The target is a putative anti-sigma regulatory factor, a serine/threonine protein kinase from Pseudobacteroides.

Target sequence: MKTKRFYNVKFASDIGNIRKVINEIICKLNNLYCVDEGFVYDTKVILNELIINAIKHGNNCISDKSVRVSASVINDQYLLFAIQDEGEGCSYNDTASSDYEPDSLNDCCSLLESGRGIVIVKCLCDRFKVNKRGNRVLVLKKIHS

Starting minibinder sequence: MVENMSEDDGEAFGDAAYAFGPVIFELFRESKAKQLGRDLSEDEARSLFKQFVDAAYDALDEKRAQ

All structures and binding outcomes reported here are computational predictions, not experimental measurements.

## Design 1: D8E

D8E leaves the binder about as likely to bind, by the model, and the starting sequence remains the incumbent. In binder helix 1, Asp8 forms a salt bridge with target Arg5. Glutamate carries the same charge on a longer side chain and still lies against that arginine, but without the bridge, a loss that has no evident cost.

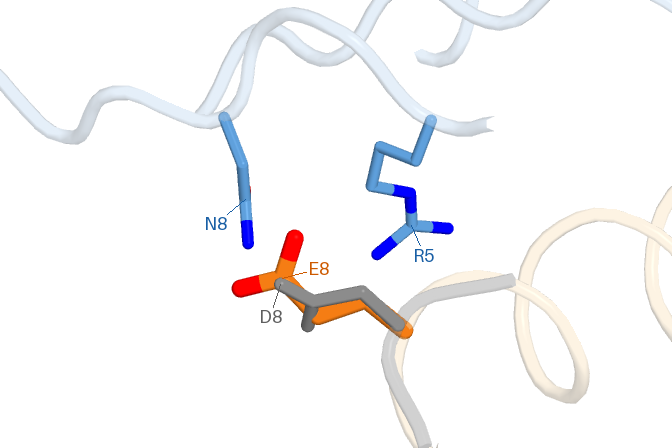
D8E beside target Arg5 and Asn8, with the old side chain in gray, the new one in orange and target residues in blue. Each close-up shows one of several predicted models, with close polar atoms joined by dashes; some don't hold up in repeat predictions, and the text doesn't count them.

## Design 2: A19W+S31T

The calculation favors A19W+S31T, which becomes the incumbent. In binder helix 1, Ala19 touches target Lys129 and Leu138; the broad tryptophan ring keeps both and reaches target Val130 and Asn131. In helix 2, Thr31 grazes target Met1 and Asn75, where serine has no steady partner. Binder Asp15 also gains a salt bridge to target Arg5, and binder Ala16 meets target Ile74, while binder Phe20 loses target Phe128. The added packing may explain the gain, but neither substitution is tested alone.

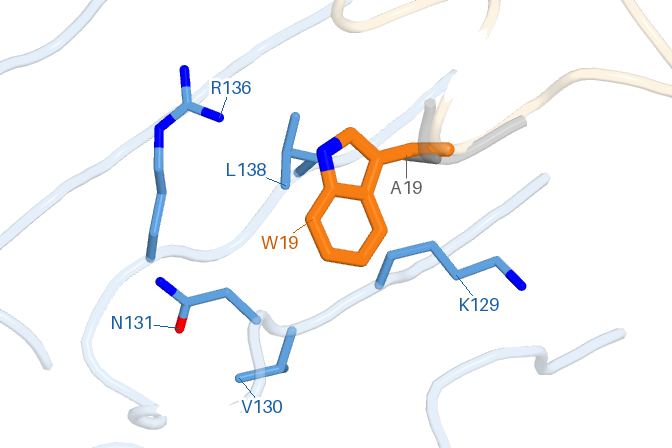
A19W with target Lys129, Val130, Asn131 and Leu138.

## Design 3: I24Y

I24Y makes the design less likely to bind, by the model, and is dropped. Ile24, in binder helix 2, rests against the nonpolar side chains of target Met1 and Ile74. Tyrosine keeps these contacts and adds a hydrogen bond to target Thr3, but binder Phe13 loses contact with target Met1. The larger ring may disturb neighboring packing by more than the hydrogen bond repays.

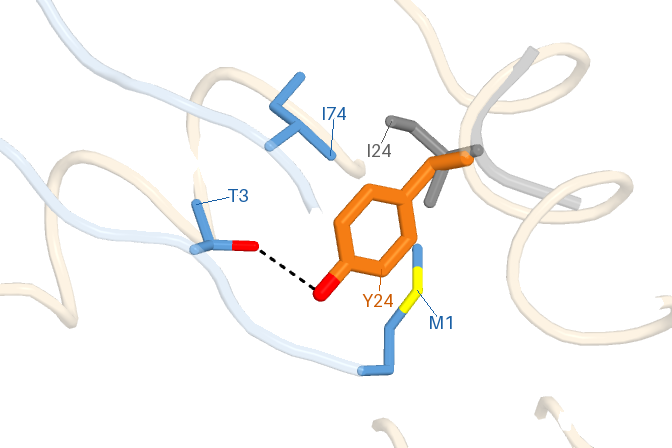
I24Y among target Met1, Thr3 and Ile74.

## Design 4: D8E+P22D

With D8E+P22D, binding is more likely by the model, and both substitutions carry forward. Binder Glu8 this time keeps the salt bridge to target Arg5 and adds a hydrogen bond to target Asn8. In binder helix 2, Pro22 has no lasting target contact, whereas Asp22 pairs its negative charge with target Arg127. Since D8E alone is neutral in the starting sequence, the new charge pair is a plausible source of the gain, though Glu8 may contribute here too.

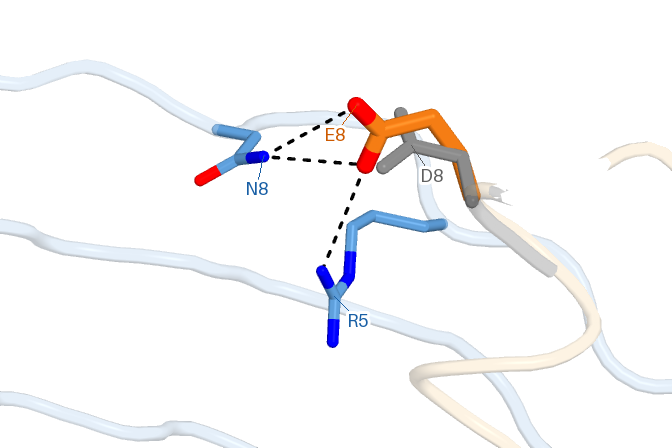
D8E next to target Arg5 and Asn8.

## Design 5: F13I+G14L+T31N

F13I+G14L+T31N is disfavored by the calculation, so design 4 stays. In binder helix 1, Phe13 spans target Met1 and Thr3, while the smaller isoleucine reaches only the threonine. Binder position 14 remains off the interface, Asn31 hydrogen-bonds to target Asn75, and binder Leu27 picks up target Met1. Meanwhile binder Glu8 loses its bridge to target Arg5, and binder Asp9 and Ala16 lose target Lys4 and Ile74, respectively. A looser fit along helix 1 may outweigh the additions.

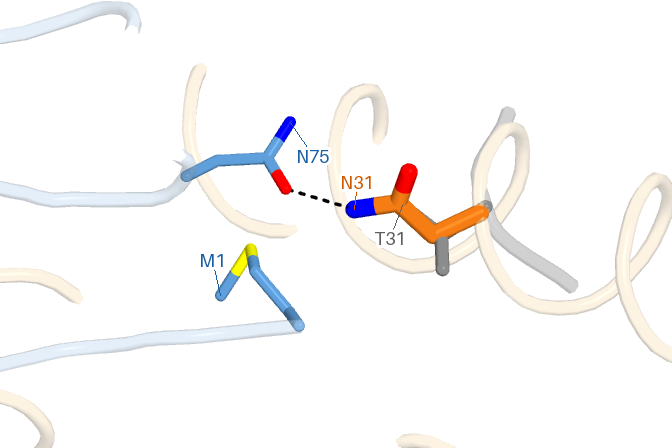
T31N with target Met1 and Asn75.

## Design 6: D9I+L27F

The calculation strongly disfavors D9I+L27F, and neither is kept. In the incumbent, Asp9 of helix 1 lies along target Thr3 and Lys4 and hydrogen-bonds to the backbone of target Arg5, while Leu27 of helix 2 sits against target Tyr78. The variant cannot be placed reliably, so its contacts are unknown. Isoleucine's side chain cannot hydrogen-bond, and phenylalanine may be too bulky; either could be responsible.

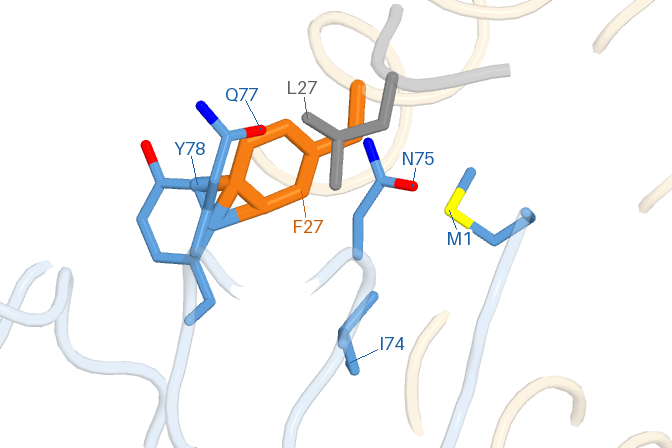
L27F near target Met1, Asn75, Gln77 and Tyr78.

## Design 7: L27S

L27S is less likely to bind than the incumbent, by the model, and is set aside. Binder Ser27 still touches target Tyr78 and adds hydrogen bonds to target Asn75 and Gln77. However, binder Glu8 loses its polar links to target Arg5 and Asn8, and binder Phe13 loses target Met1. The new bonds apparently cannot replace leucine's nonpolar bulk, which may help seat the whole binder.

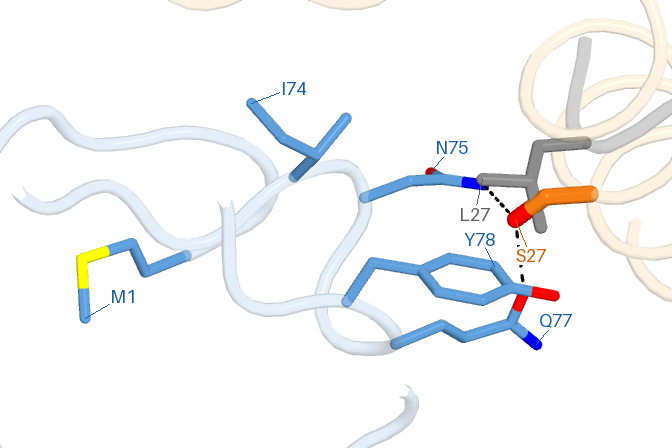
L27S alongside target Asn75, Gln77 and Tyr78.

## Design 8: D22Y+L27T

D22Y+L27T is heavily disfavored by the calculation, leaving the incumbent in place. No dependable bound arrangement emerges, so only the old contacts offer clues. Tyrosine at binder position 22 removes the charge that pairs with target Arg127, and threonine at 27 offers target Tyr78 a shorter, more polar partner than leucine.

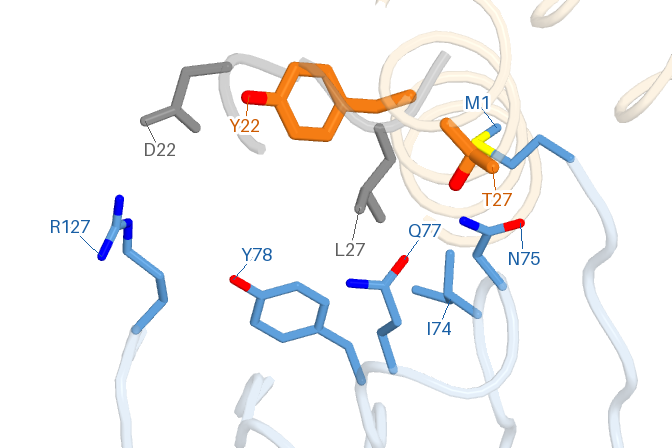
D22Y+L27T laid onto the earlier design's pose, near target Tyr78 and Arg127.

## Design 9: W19A+V23I+A33K

By the model, W19A+V23I+A33K is less likely to bind, and it is not adopted. Binder Ala19 retains target Lys129 but gives up the tryptophan's contacts with target Val130, Asn131 and Leu138. In binder helix 2, Ile23 adds target Arg127 to valine's partners, target Tyr78 and Leu140, while position 33 stays out of contact. Lost ring packing may matter in this setting, but its effect is not isolated.

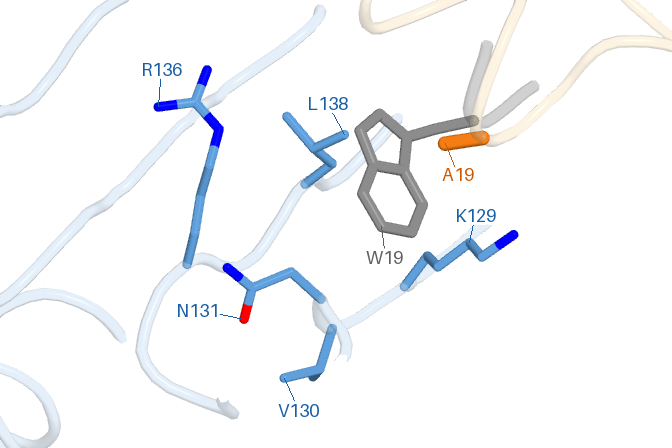
W19A facing target Lys129, Val130, Asn131 and Leu138.

## Design 10: G14L

G14L is favored by the calculation and joins the incumbent. Neither glycine nor leucine at this site in binder helix 1 steadily touches the target, so contacts do not explain the result. Leucine suits a helix much better than flexible glycine does, and may stabilize the segment carrying binder Phe13 and Asp15. Its presence in design 5 suggests that a useful substitution can be masked by its companions.

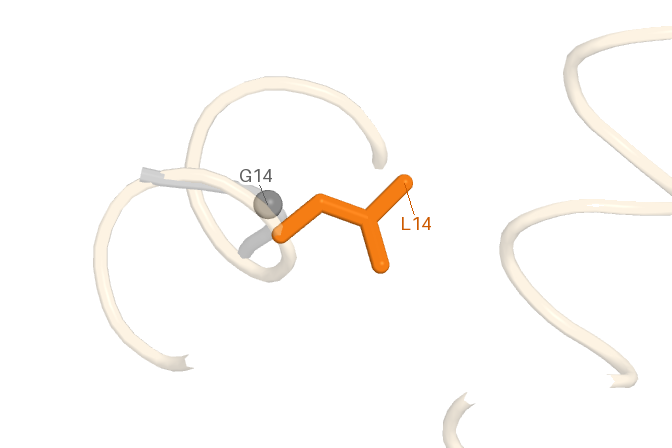
G14L, with no target residue near enough to draw.

## Design 11: A12Y+L27M

A12Y+L27M makes binding far less likely, by the model, and design 10 stands. The incumbent's Ala12, in helix 1, lies against target Arg5, and its Leu27 against target Tyr78. The variant's position on the target is too uncertain to read contacts from. Tyrosine may overfill a space suited to a methyl group, or flexible methionine may fit less well than leucine.

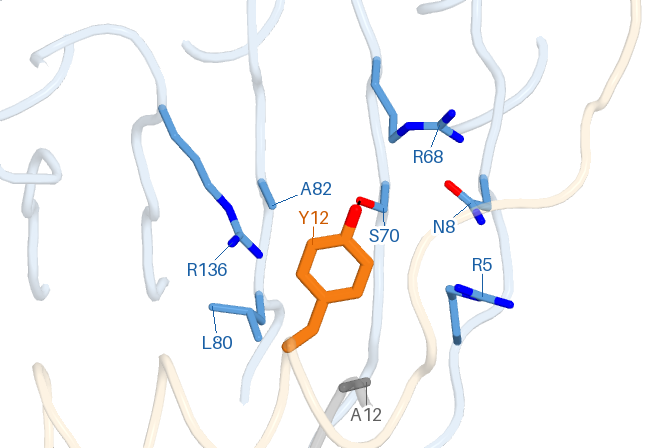
A12Y amid target residues including Arg5, Asn8, Leu80 and Arg136.

## Design 12: L27A

The calculation sharply disfavors L27A, so leucine stays. Binder Ala27 still meets target Tyr78 and now contacts target Asn75, including through a backbone hydrogen bond. Binder Ile24 and Phe28 gain target Leu140 and Met1, respectively, while binder Glu8 loses its hydrogen bond to target Asn8. As with serine, added contacts do not compensate for a smaller side chain, suggesting that how fully this site is filled matters more.

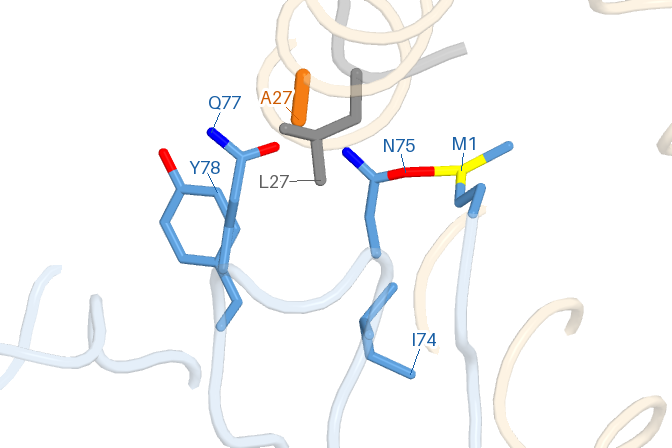
L27A beside target Met1, Asn75 and Tyr78.

## Design 13: F13N+T31S

F13N+T31S is much less likely to bind, by the model, and is discarded. It yields no trustworthy complex. Asparagine replaces the binder ring that covers target Met1 and Thr3 with a small polar group, while serine trims a residue that only brushes target Met1 and Asn75. Losing the ring seems the likelier cause, though the pair cannot establish that.

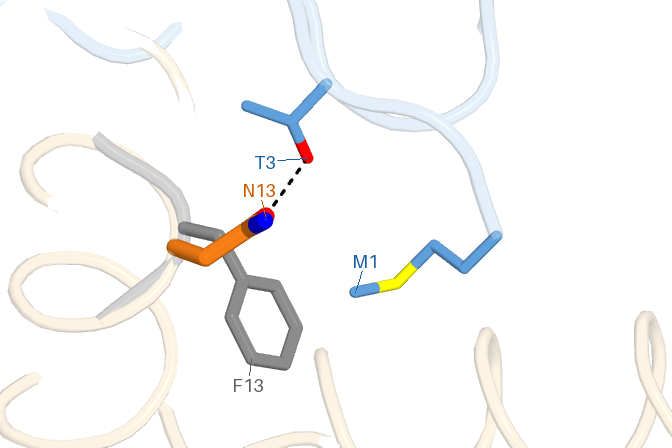
F13N with target Met1 and Thr3.

## Design 14: W19A+D22P

W19A+D22P is strongly disfavored by the calculation, and the incumbent holds. Binder Ala19 keeps target Lys129 and Leu138 but no longer reaches target Val130 or Asn131, and binder Pro22 gives up the salt bridge to target Arg127. Packing shifts elsewhere, including binder Phe20 regaining target Phe128, do not make up the difference. The result is consistent with a useful role for binder Asp22.

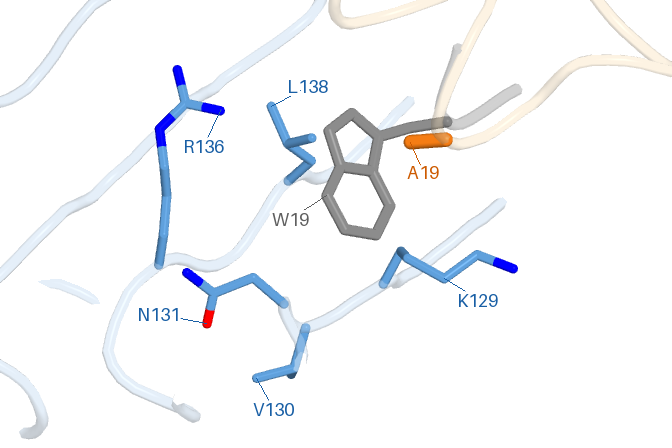
W19A near target Lys129, Val130, Asn131 and Leu138.

## Design 15: D9E+W19A+T31N

By the model, D9E+W19A+T31N is far less likely to bind, and none of it carries forward. Binder Glu9 only skims target Thr3, losing aspartate's contact with target Lys4 and its hydrogen bond to the target backbone. Nearby, binder Glu8 loses its polar links and binder Ala12 leaves target Arg5. Binder Ala19 again covers less surface, while Asn31 engages target Met1 and Asn75. The losses clustered around binder position 9 suggest that side-chain length matters there even when charge is preserved.

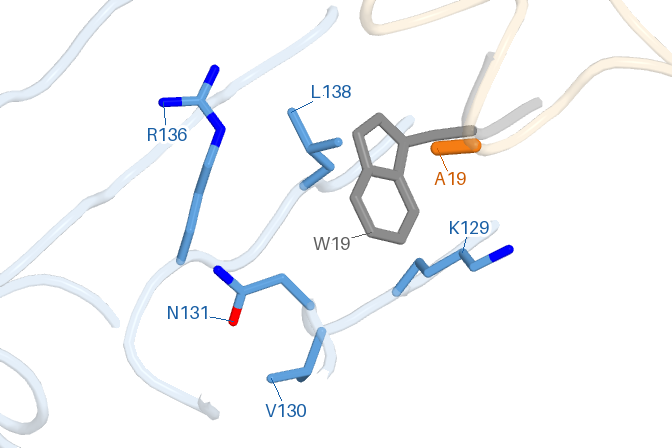
W19A with target Lys129, Asn131, Arg136 and Leu138.

## Design 16: Y18D+W19A+F25L

Y18D+W19A+F25L is favored by the calculation and replaces design 10 as the incumbent. Binder Ala19 touches only target Lys129, which Asp18 in binder helix 1, unlike the tyrosine before it, now grazes. Position 25 in binder helix 2 has no steady target contact either way. Binder Phe20 trades target Val139 for Phe128, binder Phe28 gains target Met1, and binder Ala16 loses target Ile74.

These contacts do not clearly explain the gain, though an acid near the lysine could add electrostatic attraction. Tryptophan is evidently dispensable in this combination.

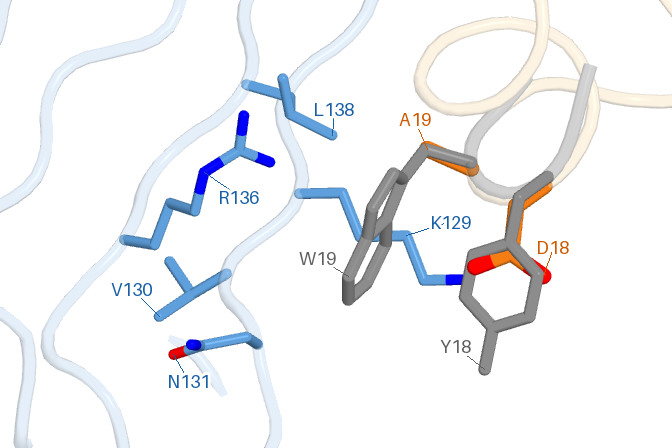
Y18D+W19A beside target Lys129, Asn131 and Leu138.

## Design 17: G10L

G10L makes the binder more likely to bind, by the model, and is kept. Position 10 in binder helix 1 has no persistent target contact before or after, so the interface offers no direct explanation. As at position 14, replacing glycine may steady the helix, here beside binder Asp9 and Glu11.

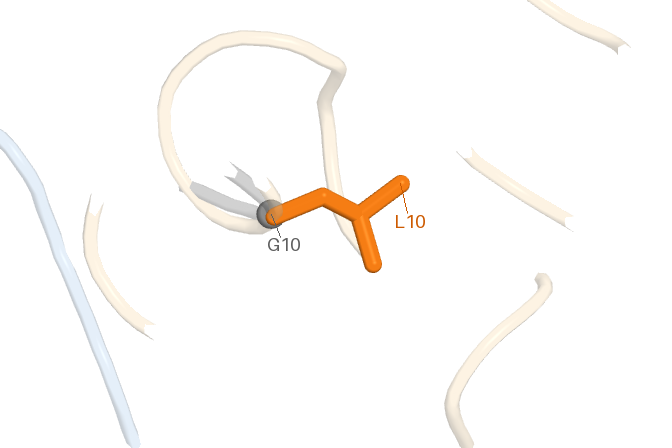
G10L, with no target residue within drawing range.

## The final design

Design 17 is the best overall and is far more likely to bind than the start, by the model. It carries D8E+G10L+G14L+Y18D+P22D+F25L+S31T, with position 19 back at alanine, and its interface is predicted with confidence.

Final sequence: MVENMSEEDLEAFLDAADAFGDVILELFRETKAKQLGRDLSEDEARSLFKQFVDAAYDALDEKRAQ

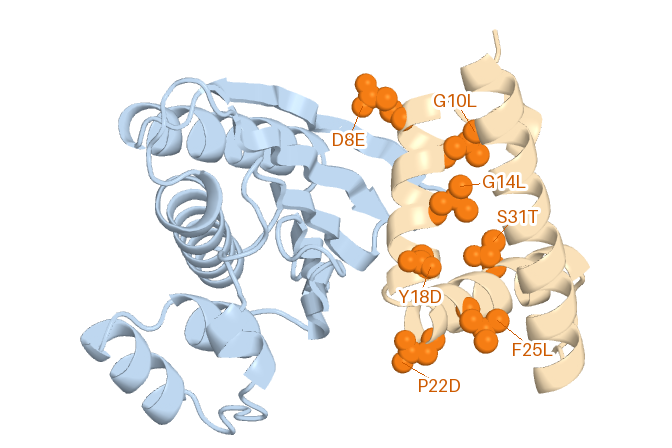
The final complex, with the target in pale blue, the binder in pale orange and side chains that differ from the start as orange spheres.

## What this target wants from a binder

The predictions favor nonpolar packing across the target's strands, accompanied by acids that meet its arginines. Binder Phe20, in the loop between helices 1 and 2, contacts target Leu80, Leu138, Leu140 and the stretch from Arg127 to Lys129, although it is never varied. Binder Val23 and Leu27 cover target Tyr78, and binder Ile24 meets target Ile74. Binder Phe13, Ile24, Leu27, Phe28 and Thr31 gather around target Met1, with the threonine also hydrogen-bonding to target Asn75. Single substitutions support leucine over serine or alanine at 27, and isoleucine over tyrosine at 24.

Among the acids, binder Glu8, Glu11 and Asp15 pair with target Arg5, binder Asp15 also with target Arg136, and binder Asp22 with target Arg127. At binder position 9, the short aspartate appears best suited to reach the target backbone. Away from the interface, the calculation favors leucine over glycine at binder positions 10 and 14, perhaps for helix stability.

The predictions argue against shrinking binder Leu27 or trading nonpolar fit for extra hydrogen bonds. More tentatively, because the evidence comes from combined substitutions, they also disfavor enlarging binder Ala12 or replacing binder Asp9, Phe13 or Asp22.